Designing a minibinder against a MIP18 family-like domain-containing protein

The target sequence, which may be one domain of the full protein: MKTTEEKIREALKKVIDPELGVSIVDLGLIYDVRYEAGEAEIEMTLTSPGCPLAPVIDKKVREAMEEVPEVKNVTVDLVWDPPWSKEAMSEELRAELGID

The starting minibinder: SRKRLYIFILRVLYRDRRAALAAAGGRSGRIRRKLAELEEILANADRMSDSELRRMMRRFMRQ

Here is the predicted structure of the unmutated complex.
């Protein structure tokens, strides 16, 4: 049986960064997922402060949460510390890029 | 085409090496040489093929 947090993370994997064409999960943009009593809190970053795609990505994240019926409310917390680093990329993405 | 992803990664590697140079007080010839190489690659990136950019990205990821 999958936890609600696991369902949230699976839904987030479907969200594609429209500039880079890669899942925001595989890029390592999701720093934390917390769930309690219908409230989902998603702590994440973008590839740079002031990214013009922030509203687009925020909208896509909120839409993905609609696929998780346990989630009633979503808070997306954009953070810039720590800054995104190349080590955040998933093993799957690293293998695809040939950098293991 | 993965060019934008490769260029993005190369820009992050450049940022990281700039920070490393600053932490060394500007006193690393090795870091400065890598920065100069990255600057040239990024300046020409729009004219490079996907395979060329991928190769450069992979090379600098290993350093």
């Amino acid at each position: 049986m999958k936890t609600t947090e696991e369902k949230i993370r699976e839904a987030l994997k479907k969200v594609i960064d429209p500039e880079l064409g890669v899942s925001i999960v595989d890029l390592g943009l999701i720093y934390d997922v917390r769930y309690e009593a219908g409230e989902a809190e998603i702590e994440m970053t973008l590839t740079s402060p002031g990214c013009p795609l922030a509203p687009v990505i925020d909208k896509k994240v909120r839409e993905a949460m609609e696929e998780v019926p346990e989630v009633k409310n979503v808070t997306v917390d954009l953070v810039w510390d720590p800054p995104w680093s190349k080590e955040a990329m998933s093993e799957e993405l690293r293998a695809e890029l040939g950098i293991d | 085409s993965r060019k934008r992803l490769y260029i993005f990664i190369l820009r992050v590697l450049y940022r990281d090496r700039r920070a490393a140079l600053a932490a060394a007080g500007g006193r690393s010839g090795r870091i400065r040489r890598k920065l100069a190489e990255l600057e040239e690659i990024l300046a020409n990136a729009d004219r490079m093929s996907d395979s060329e950019l991928r190769r450069m990205m992979r090379r600098f990821m290993r350093q």

All structures here are computed, and every verdict on binding comes from assessing those models, not from a measurement.

1. What does R54T do in the binder's third helix? The mutant is predicted to bind about as tightly as the starting design. Arg54 hydrogen-bonds to the backbone of the target's Glu96 and Leu97, whereas the short threonine makes no lasting contact. The binder's Arg58 picks up a bond to the Leu97 backbone, which may compensate, and its Val12 gains contact with target Lys86 while its Leu5 leaves target Leu20. Arg54 looks dispensable, but the starting sequence remains the working design.

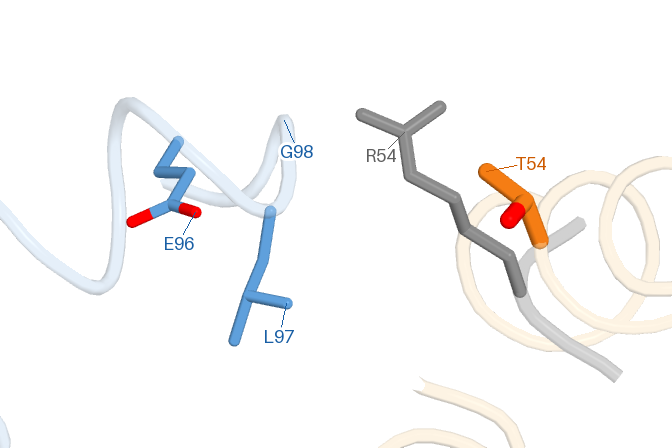
R54T near the target's Glu96, Leu97 and Gly98, with the old side chain in gray, the new one in orange and target residues in blue. Here and below, any dashes link polar atoms that lie close in one sampled model; the description keeps to bonds found in a majority of the models.

2. How do L5F and L13P, both in the first helix, affect the design? Together they give a mutant predicted to bind much more weakly. In the working design, Leu5 lies against the target's Leu20, Val22 and Leu97, and Leu13 against its Lys86. The mutant cannot be placed reliably on the target, so there are no new contacts to read. Proline tends to break helices, and phenylalanine may crowd a site that holds leucine, but either could be responsible. Neither is kept.

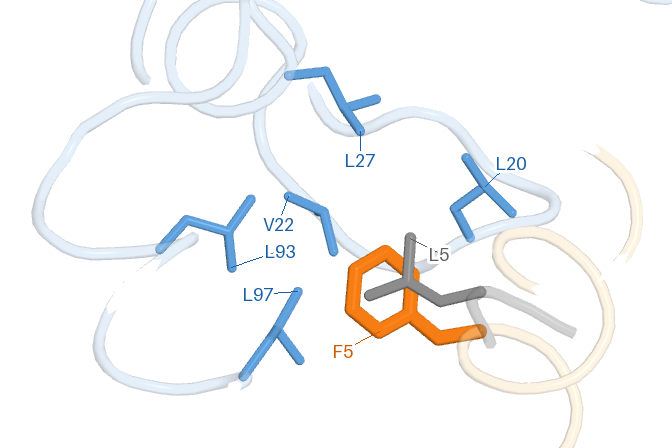
L5F with the target's Leu20, Val22, Leu27, Leu93 and Leu97.

3. What happens with R15V in the first helix and R54L in the third? This mutant is predicted to bind more tightly. Val15 gives up the hydrogen bond from Arg15 to the backbone of target Trp84, and Leu54 only grazes target Leu97. As with R54T, the binder's Val12 reaches target Lys86 and its Arg58 bonds to the Leu97 backbone, here leaving Gly98. Those gains brought no benefit before, so the contacts do not readily explain the result. Shedding positive charge from an arginine-rich binder might help, though neither replacement can be credited alone. Both join the working design.

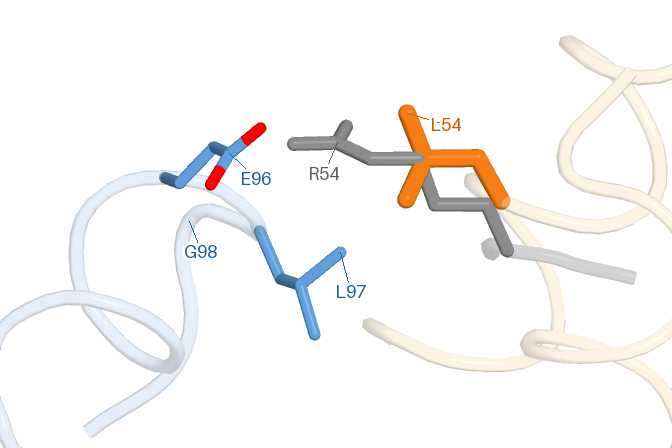
R54L beside the target's Glu96, Leu97 and Gly98.

4. What does F8W do in the middle of the first helix? Predicted binding becomes much weaker. Phe8 sits among the target's Leu20, Thr47 and Trp84, a largely nonpolar patch formed by loops. Tryptophan keeps these neighbors and reaches target Leu27 too, but farther along the helix the binder's Val12 loses touch with target Lys86, and its Asp16 loses a salt bridge to that lysine. The larger ring may prop the helix away from the surface. Phe8 stays.

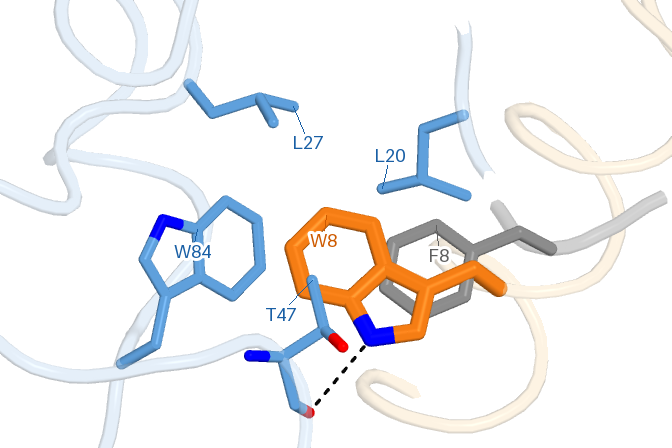
F8W among the target's Leu20, Leu27, Thr47 and Trp84.

5. How does the design respond to L13N, in the first helix? It is predicted to bind more tightly. Asparagine rests against the target's Lys86 just as leucine does, and the one new contact is elsewhere, between the binder's Met57 and the target's Ile99. A polar amide may be a more comfortable neighbor for a charged lysine than a greasy leucine is, although the contacts alone do not establish that. Asn13 is carried forward.

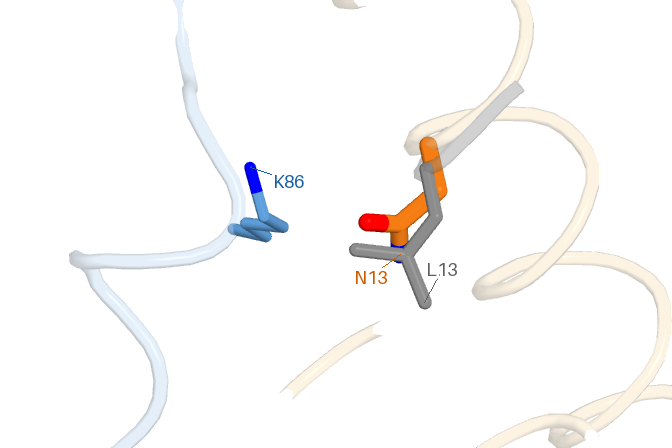
L13N next to the target's Lys86.

6. What follows from F8L, which puts an aliphatic side chain in place of the ring? The mutant is predicted to bind much more weakly than the working design. Leucine still meets the target's Leu20, Thr47 and Trp84, and the only contact lost is between binder Met57 and target Ile99. That seems too little to explain so large a drop. Plausibly a branched leucine touches the same residues without filling the space between them as a flat phenyl ring does. The replacement is dropped.

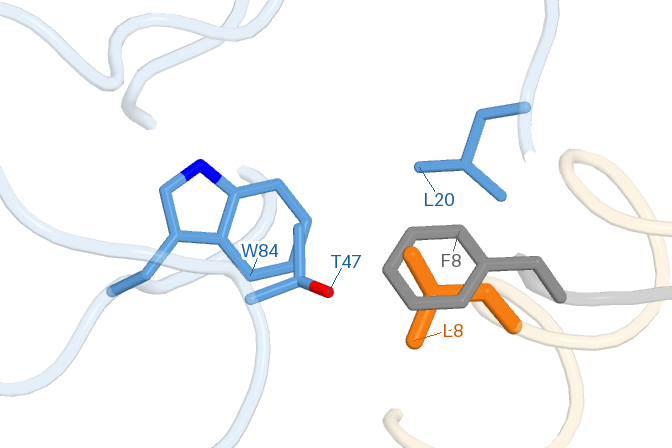
F8L with the target's Leu20, Thr47 and Trp84.

7. And what about F8D, a negative charge at the same position? Binding is predicted to be weaker, and the binder shifts on the target. Aspartate hydrogen-bonds to the target's Thr47 but gives up Leu20 and Trp84. The binder's Val12 loses its target partners, its Leu5 slides from Leu97 toward Leu20 and Leu27, and its Ser1 makes a backbone hydrogen bond with target Glu19. A small charged group is a poor substitute for a nonpolar ring, and the rearrangement may be why the penalty is milder than for leucine or tryptophan. The working design is unchanged.

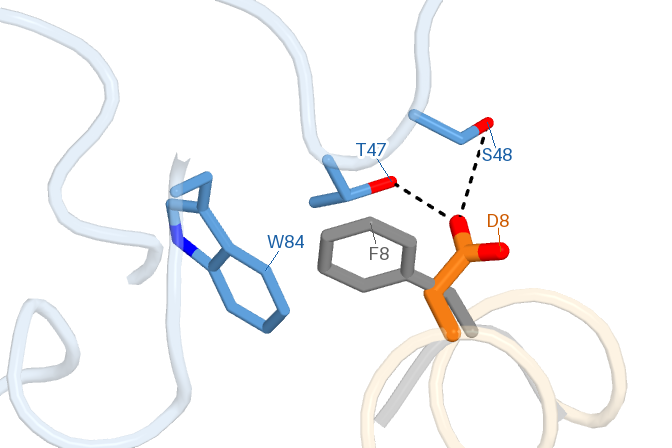
F8D near the target's Thr47, Ser48 and Trp84, with the old binder laid onto the new pose.

8. What is the effect of R58S in the third helix? Much weaker binding is predicted. Arg58 both hydrogen-bonds to the backbone of target Leu97 and lies along target Ile99, while serine only brushes Glu96 and Leu97. The binder's Tyr6 and Leu5's helical neighbor Ile9 gain contact with Leu97, but its Val12, Met57 and Met61 lose the target's Trp84, Ile99 and Lys86, respectively. Arginine's long stem and hydrogen-bonding tip seem to hold the third helix in place where a target helix gives way to a loop. Arg58 is retained.

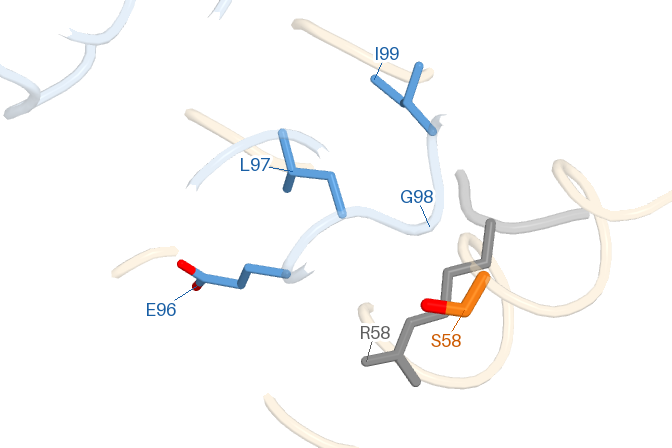
R58S with the target's Glu96, Leu97, Gly98 and Ile99.

9. How does the pair D16N and R58H fare? This mutant is predicted to bind far more weakly. No dependable arrangement of the complex emerges, so only the old contacts can guide us. Asparagine lacks the charge that binder Asp16 uses to pair with target Lys86, and histidine lacks the reach that Arg58 uses at target Leu97 and Ile99. Each helix may thus lose an anchor, though the two effects cannot be separated. Both replacements are discarded.

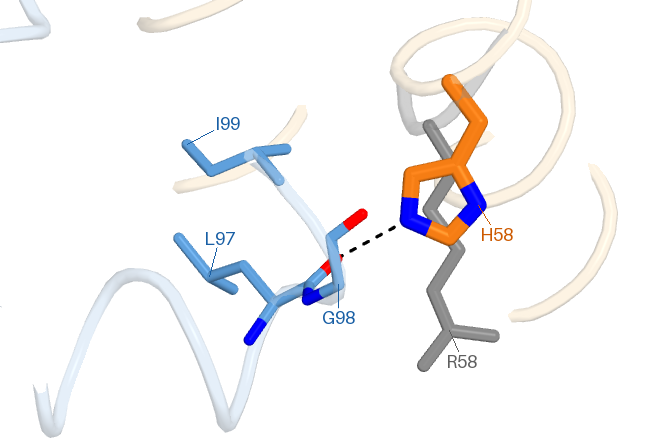
R58H near the target's Leu97, Gly98 and Ile99.

10. What comes of combining D16Q in the first helix with L54I in the third? Predicted binding is much weaker than for the working design. Gln16 still reaches the target's Lys86, but with a neutral hydrogen bond in place of the salt bridge. Ile54, like leucine, just skims target Leu97. The binder's Asn13 also loses Lys86, and its Met57 and Arg58 lose target Ile99. The missing charge is a reasonable suspect, but the branched isoleucine could also disturb the third helix. Neither is adopted.

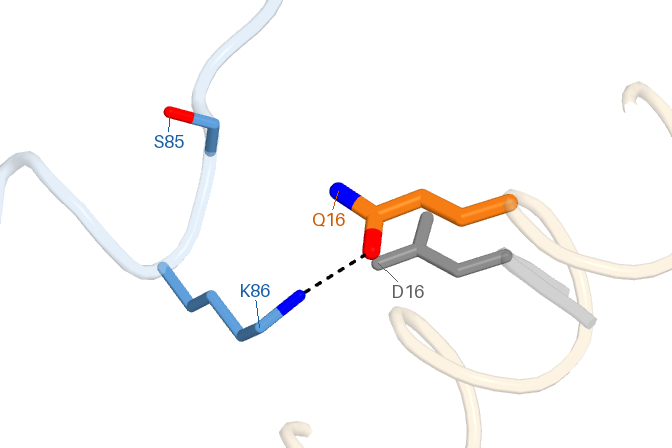
D16Q beside the target's Ser85 and Lys86.

11. What does F8H, a smaller and more polar ring, do? The mutant is predicted to bind much more weakly. The model offers no trustworthy position for the binder, so histidine's contacts are unknown. The patch made by the target's Leu20, Thr47 and Trp84 probably needs more than a flat shape: histidine covers less surface than phenylalanine, and its nitrogens are costly to bury without partners. The working design keeps Phe8.

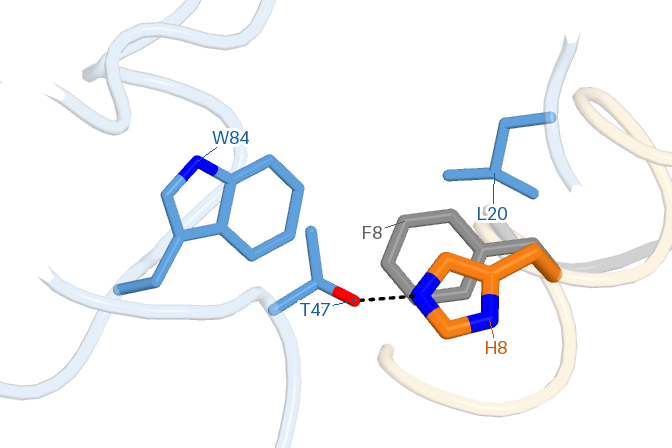
F8H with the target's Leu20, Thr47 and Trp84.

12. What happens when R2H, in the binder's opening loop, comes with L5I? The result is much weaker predicted binding. His2 leans against the target's Glu96 and Leu97 but does not reproduce the salt bridge from Arg2 to Glu96. Ile5 keeps target Leu97 and adds Val22. In the third helix, Arg58 trades the target's Leu97 and Ile99 for the Gly98 backbone, and Arg62 loses its own bond to Gly98. The lost charge pair or the altered shape at position 5 could lie behind this, and both replacements are left out.

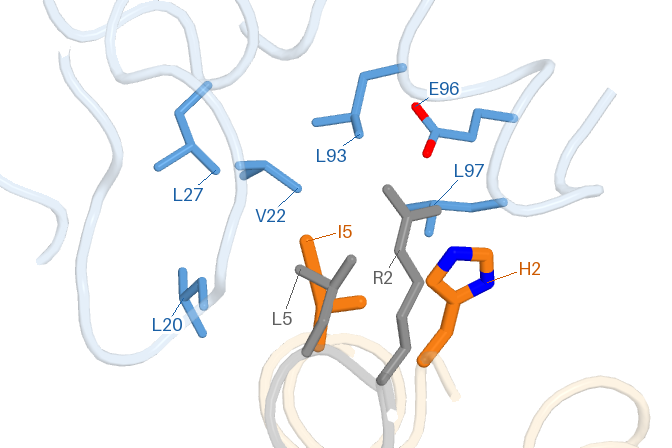
L5I and R2H with the target's Leu20, Val22, Leu27, Leu93, Glu96 and Leu97.

13. How do two glycines in the first helix, V12G and D16G, change things? The mutant is predicted to bind far more weakly. Val12 nestles against the target's Trp84 and Lys86, and Asp16 pairs with that lysine. Gly12 hardly reaches Trp84, and Gly16 has no persistent contact. The salt bridge between binder Arg4 and target Glu19 goes too. Glycine removes the side chains and also loosens helices, so packing, charge and fold may all contribute. The working design stands.

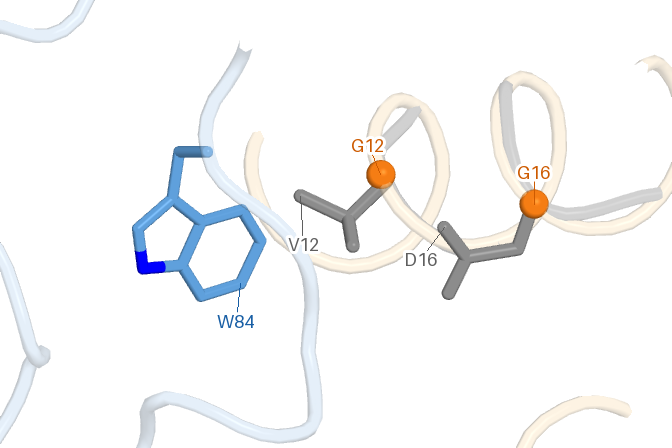
V12G and D16G near the target's Trp84, with the old binder laid onto the new pose.

14. What do D16S and M57R do together, one in the first helix and one in the third? They lead to much weaker predicted binding, with the binder in a different pose. Ser16 touches the target's Lys86 but cannot form a salt bridge. Met57 lies against the nonpolar target Ile99, whereas Arg57 finds no stable partner. Every mutant so far that replaces Asp16 fares badly, which suggests its charge matters, but each carries a second replacement that could be the cause. This pair is not kept.

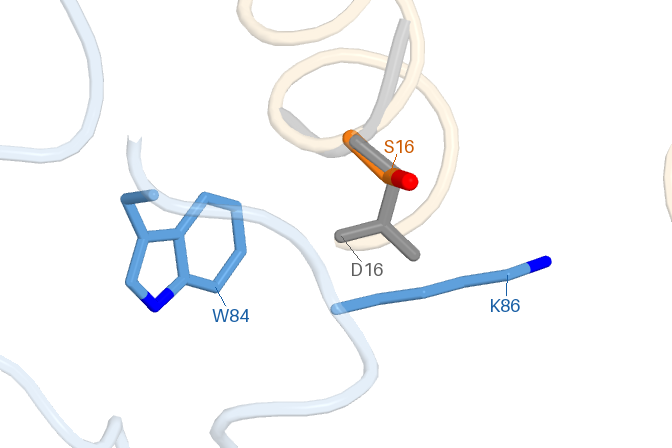
D16S near the target's Trp84 and Lys86, with the old binder laid onto the new pose.

15. Where do L5V in the first helix and L54Q in the third lead? The mutant is predicted to bind more weakly. Valine keeps leucine's contact with target Leu97, and Gln54 adds a hydrogen bond to that residue's backbone. However, the binder's Arg58 moves from the target's Leu97 and Ile99 to Gly98, and its Arg4 loses the salt bridge with target Glu19. Glutamine may displace Arg58, or the shorter valine may seat the first helix differently. Leu5 and Leu54 remain.

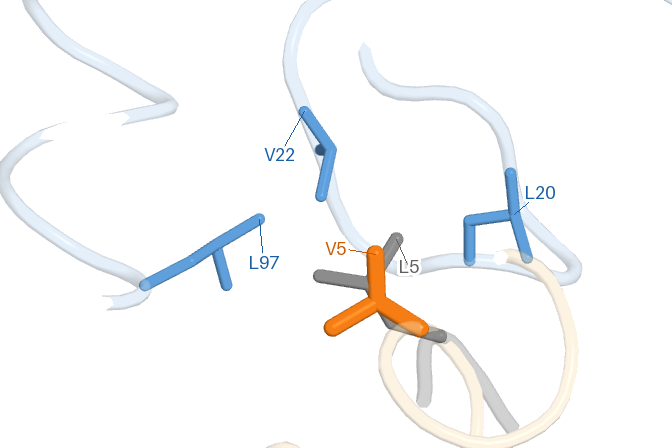
L5V with the target's Leu20, Val22 and Leu97.

16. What is the result of K3R and I9L, both in the first helix? Tighter binding is predicted. Neither lysine nor arginine at position 3 makes a sustained contact, and Leu9 rests on the target's Met89 as isoleucine does. The only other difference is that binder Asn13 lets go of target Lys86, so the contacts do not explain the gain. Leucine favors helices more than isoleucine does and might fit the methionine better, but its effect is not isolated. Both replacements enter the working design.

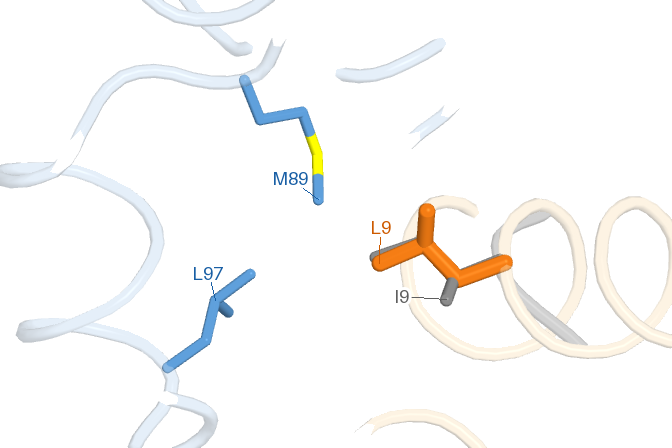
I9L beside the target's Met89 and Leu97.

17. How does the design take F8R together with R58S? It is predicted to bind much more weakly. Arg8 forms a salt bridge with the target's Glu19, hydrogen-bonds to Thr47 and touches Leu20, but leaves Trp84. The binder's Arg4 loses its own salt bridge to Glu19, and its Val12 and Asp16 lose target Lys86. Ser58 makes only glancing contact with target Leu97, Gly98 and Ile99. R58S was very costly alone in an earlier working design, so the share due to Arg8 is unclear. Neither is carried forward.

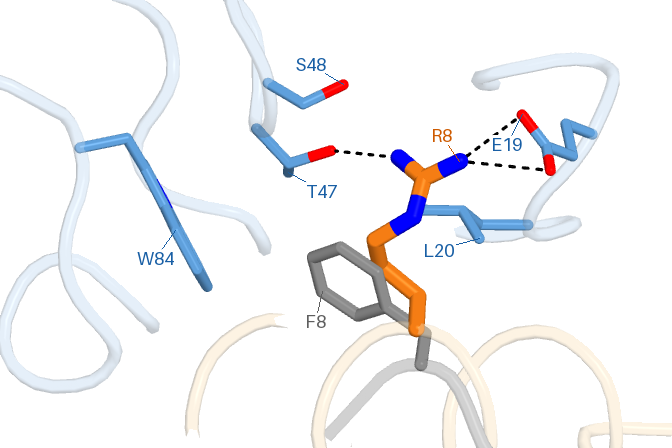
F8R among the target's Glu19, Leu20, Thr47, Ser48 and Trp84.

18. What does V12F, a larger side chain in the first helix, bring? Predicted binding is far weaker. Phenylalanine keeps valine's contacts with the target's Trp84 and Lys86 and adds Ser85, while binder Leu5 regains target Leu20. Since nothing is lost, the contacts do not account for the drop. One possibility is that the helix runs close to the target here, leaving room for a compact valine but not for a ring. Val12 stays.

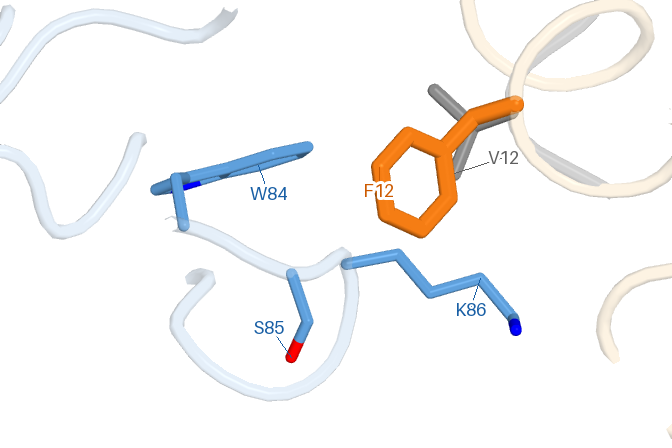
V12F against the target's Trp84, Ser85 and Lys86.

19. What about F8Y, which adds a hydroxyl to the ring? This mutant is predicted to bind much more weakly. Tyrosine retains the target's Leu20, Thr47 and Trp84 and gains a hydrogen bond to the Thr47 backbone. Yet the binder's Val12 loses target Trp84, and its Arg4 loses a hydrogen bond to the backbone of target Glu19. Making room for the hydroxyl may nudge the helix out of place, consistent with a site closely matched to phenylalanine in size, shape and polarity. The replacement is set aside.

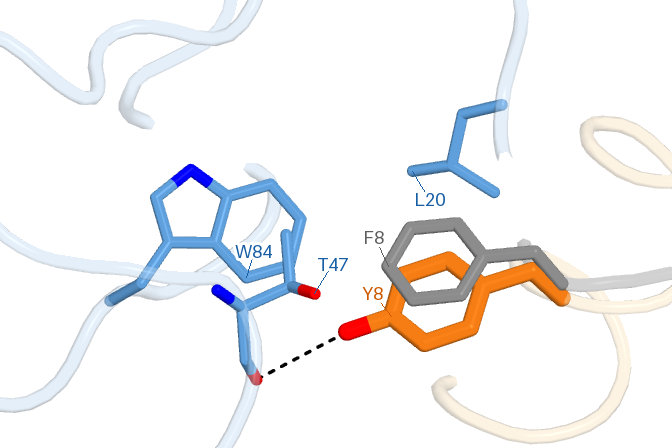
F8Y with the target's Leu20, Thr47 and Trp84.

The best design overall comes from mutant 16 and carries K3R, I9L, L13N, R15V and R54L. It is predicted to bind much more tightly than the starting design, and its interface is modelled with confidence.

The final sequence: SRRRLYIFLLRVNYVDRRAALAAAGGRSGRIRRKLAELEEILANADRMSDSELLRMMRRFMRQ

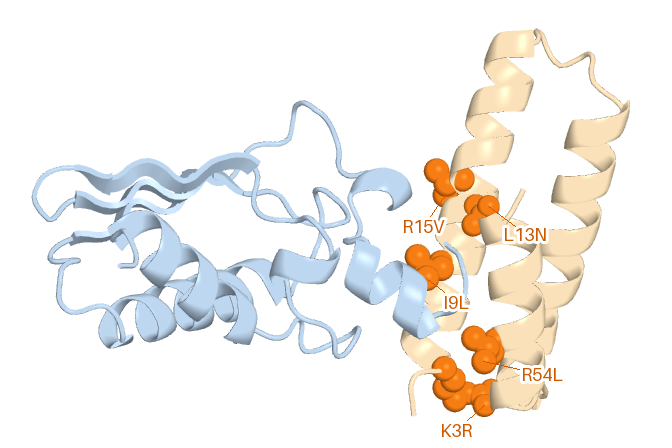
The whole final complex, with the target in pale blue, the binder in pale orange and the side chains that differ from the start as orange spheres.

What does this target want from a binder? The predictions favor a closely fitted nonpolar face on the first helix. Phe8, against the target's Leu20, Thr47 and Trp84, outperforms every alternative tried. A compact Val12 suits target Trp84 and Lys86, while Leu5 and Leu9 cover target Leu97 and Met89. On the third helix they favor a long Arg58 that bonds to the target's Leu97 backbone and lies along Ile99. The binder's Met57 and Met61 add nonpolar contact with Ile99, and its Arg62 bonds to the target's Gly98 backbone.

Around this core, the favored design pairs charges: binder Arg2 with target Glu96, Arg4 with Glu19, and Asp16 with Lys86. The evidence is less direct here, since positions 2 and 16, like 5 and 57, change only in double mutants, and Arg4 is never replaced. The gains come at positions 3, 9, 13, 15 and 54, mostly at the margins of the interface, with the polar Asn13 the only one isolated.

The predictions argue against changing the ring at position 8, enlarging position 12 to an aromatic or shortening Arg58, and they caution against removing the charge at position 16 or putting proline or glycine in the first helix. Extra contacts and hydrogen bonds do not by themselves mean tighter predicted binding, especially when they come at the expense of these anchors.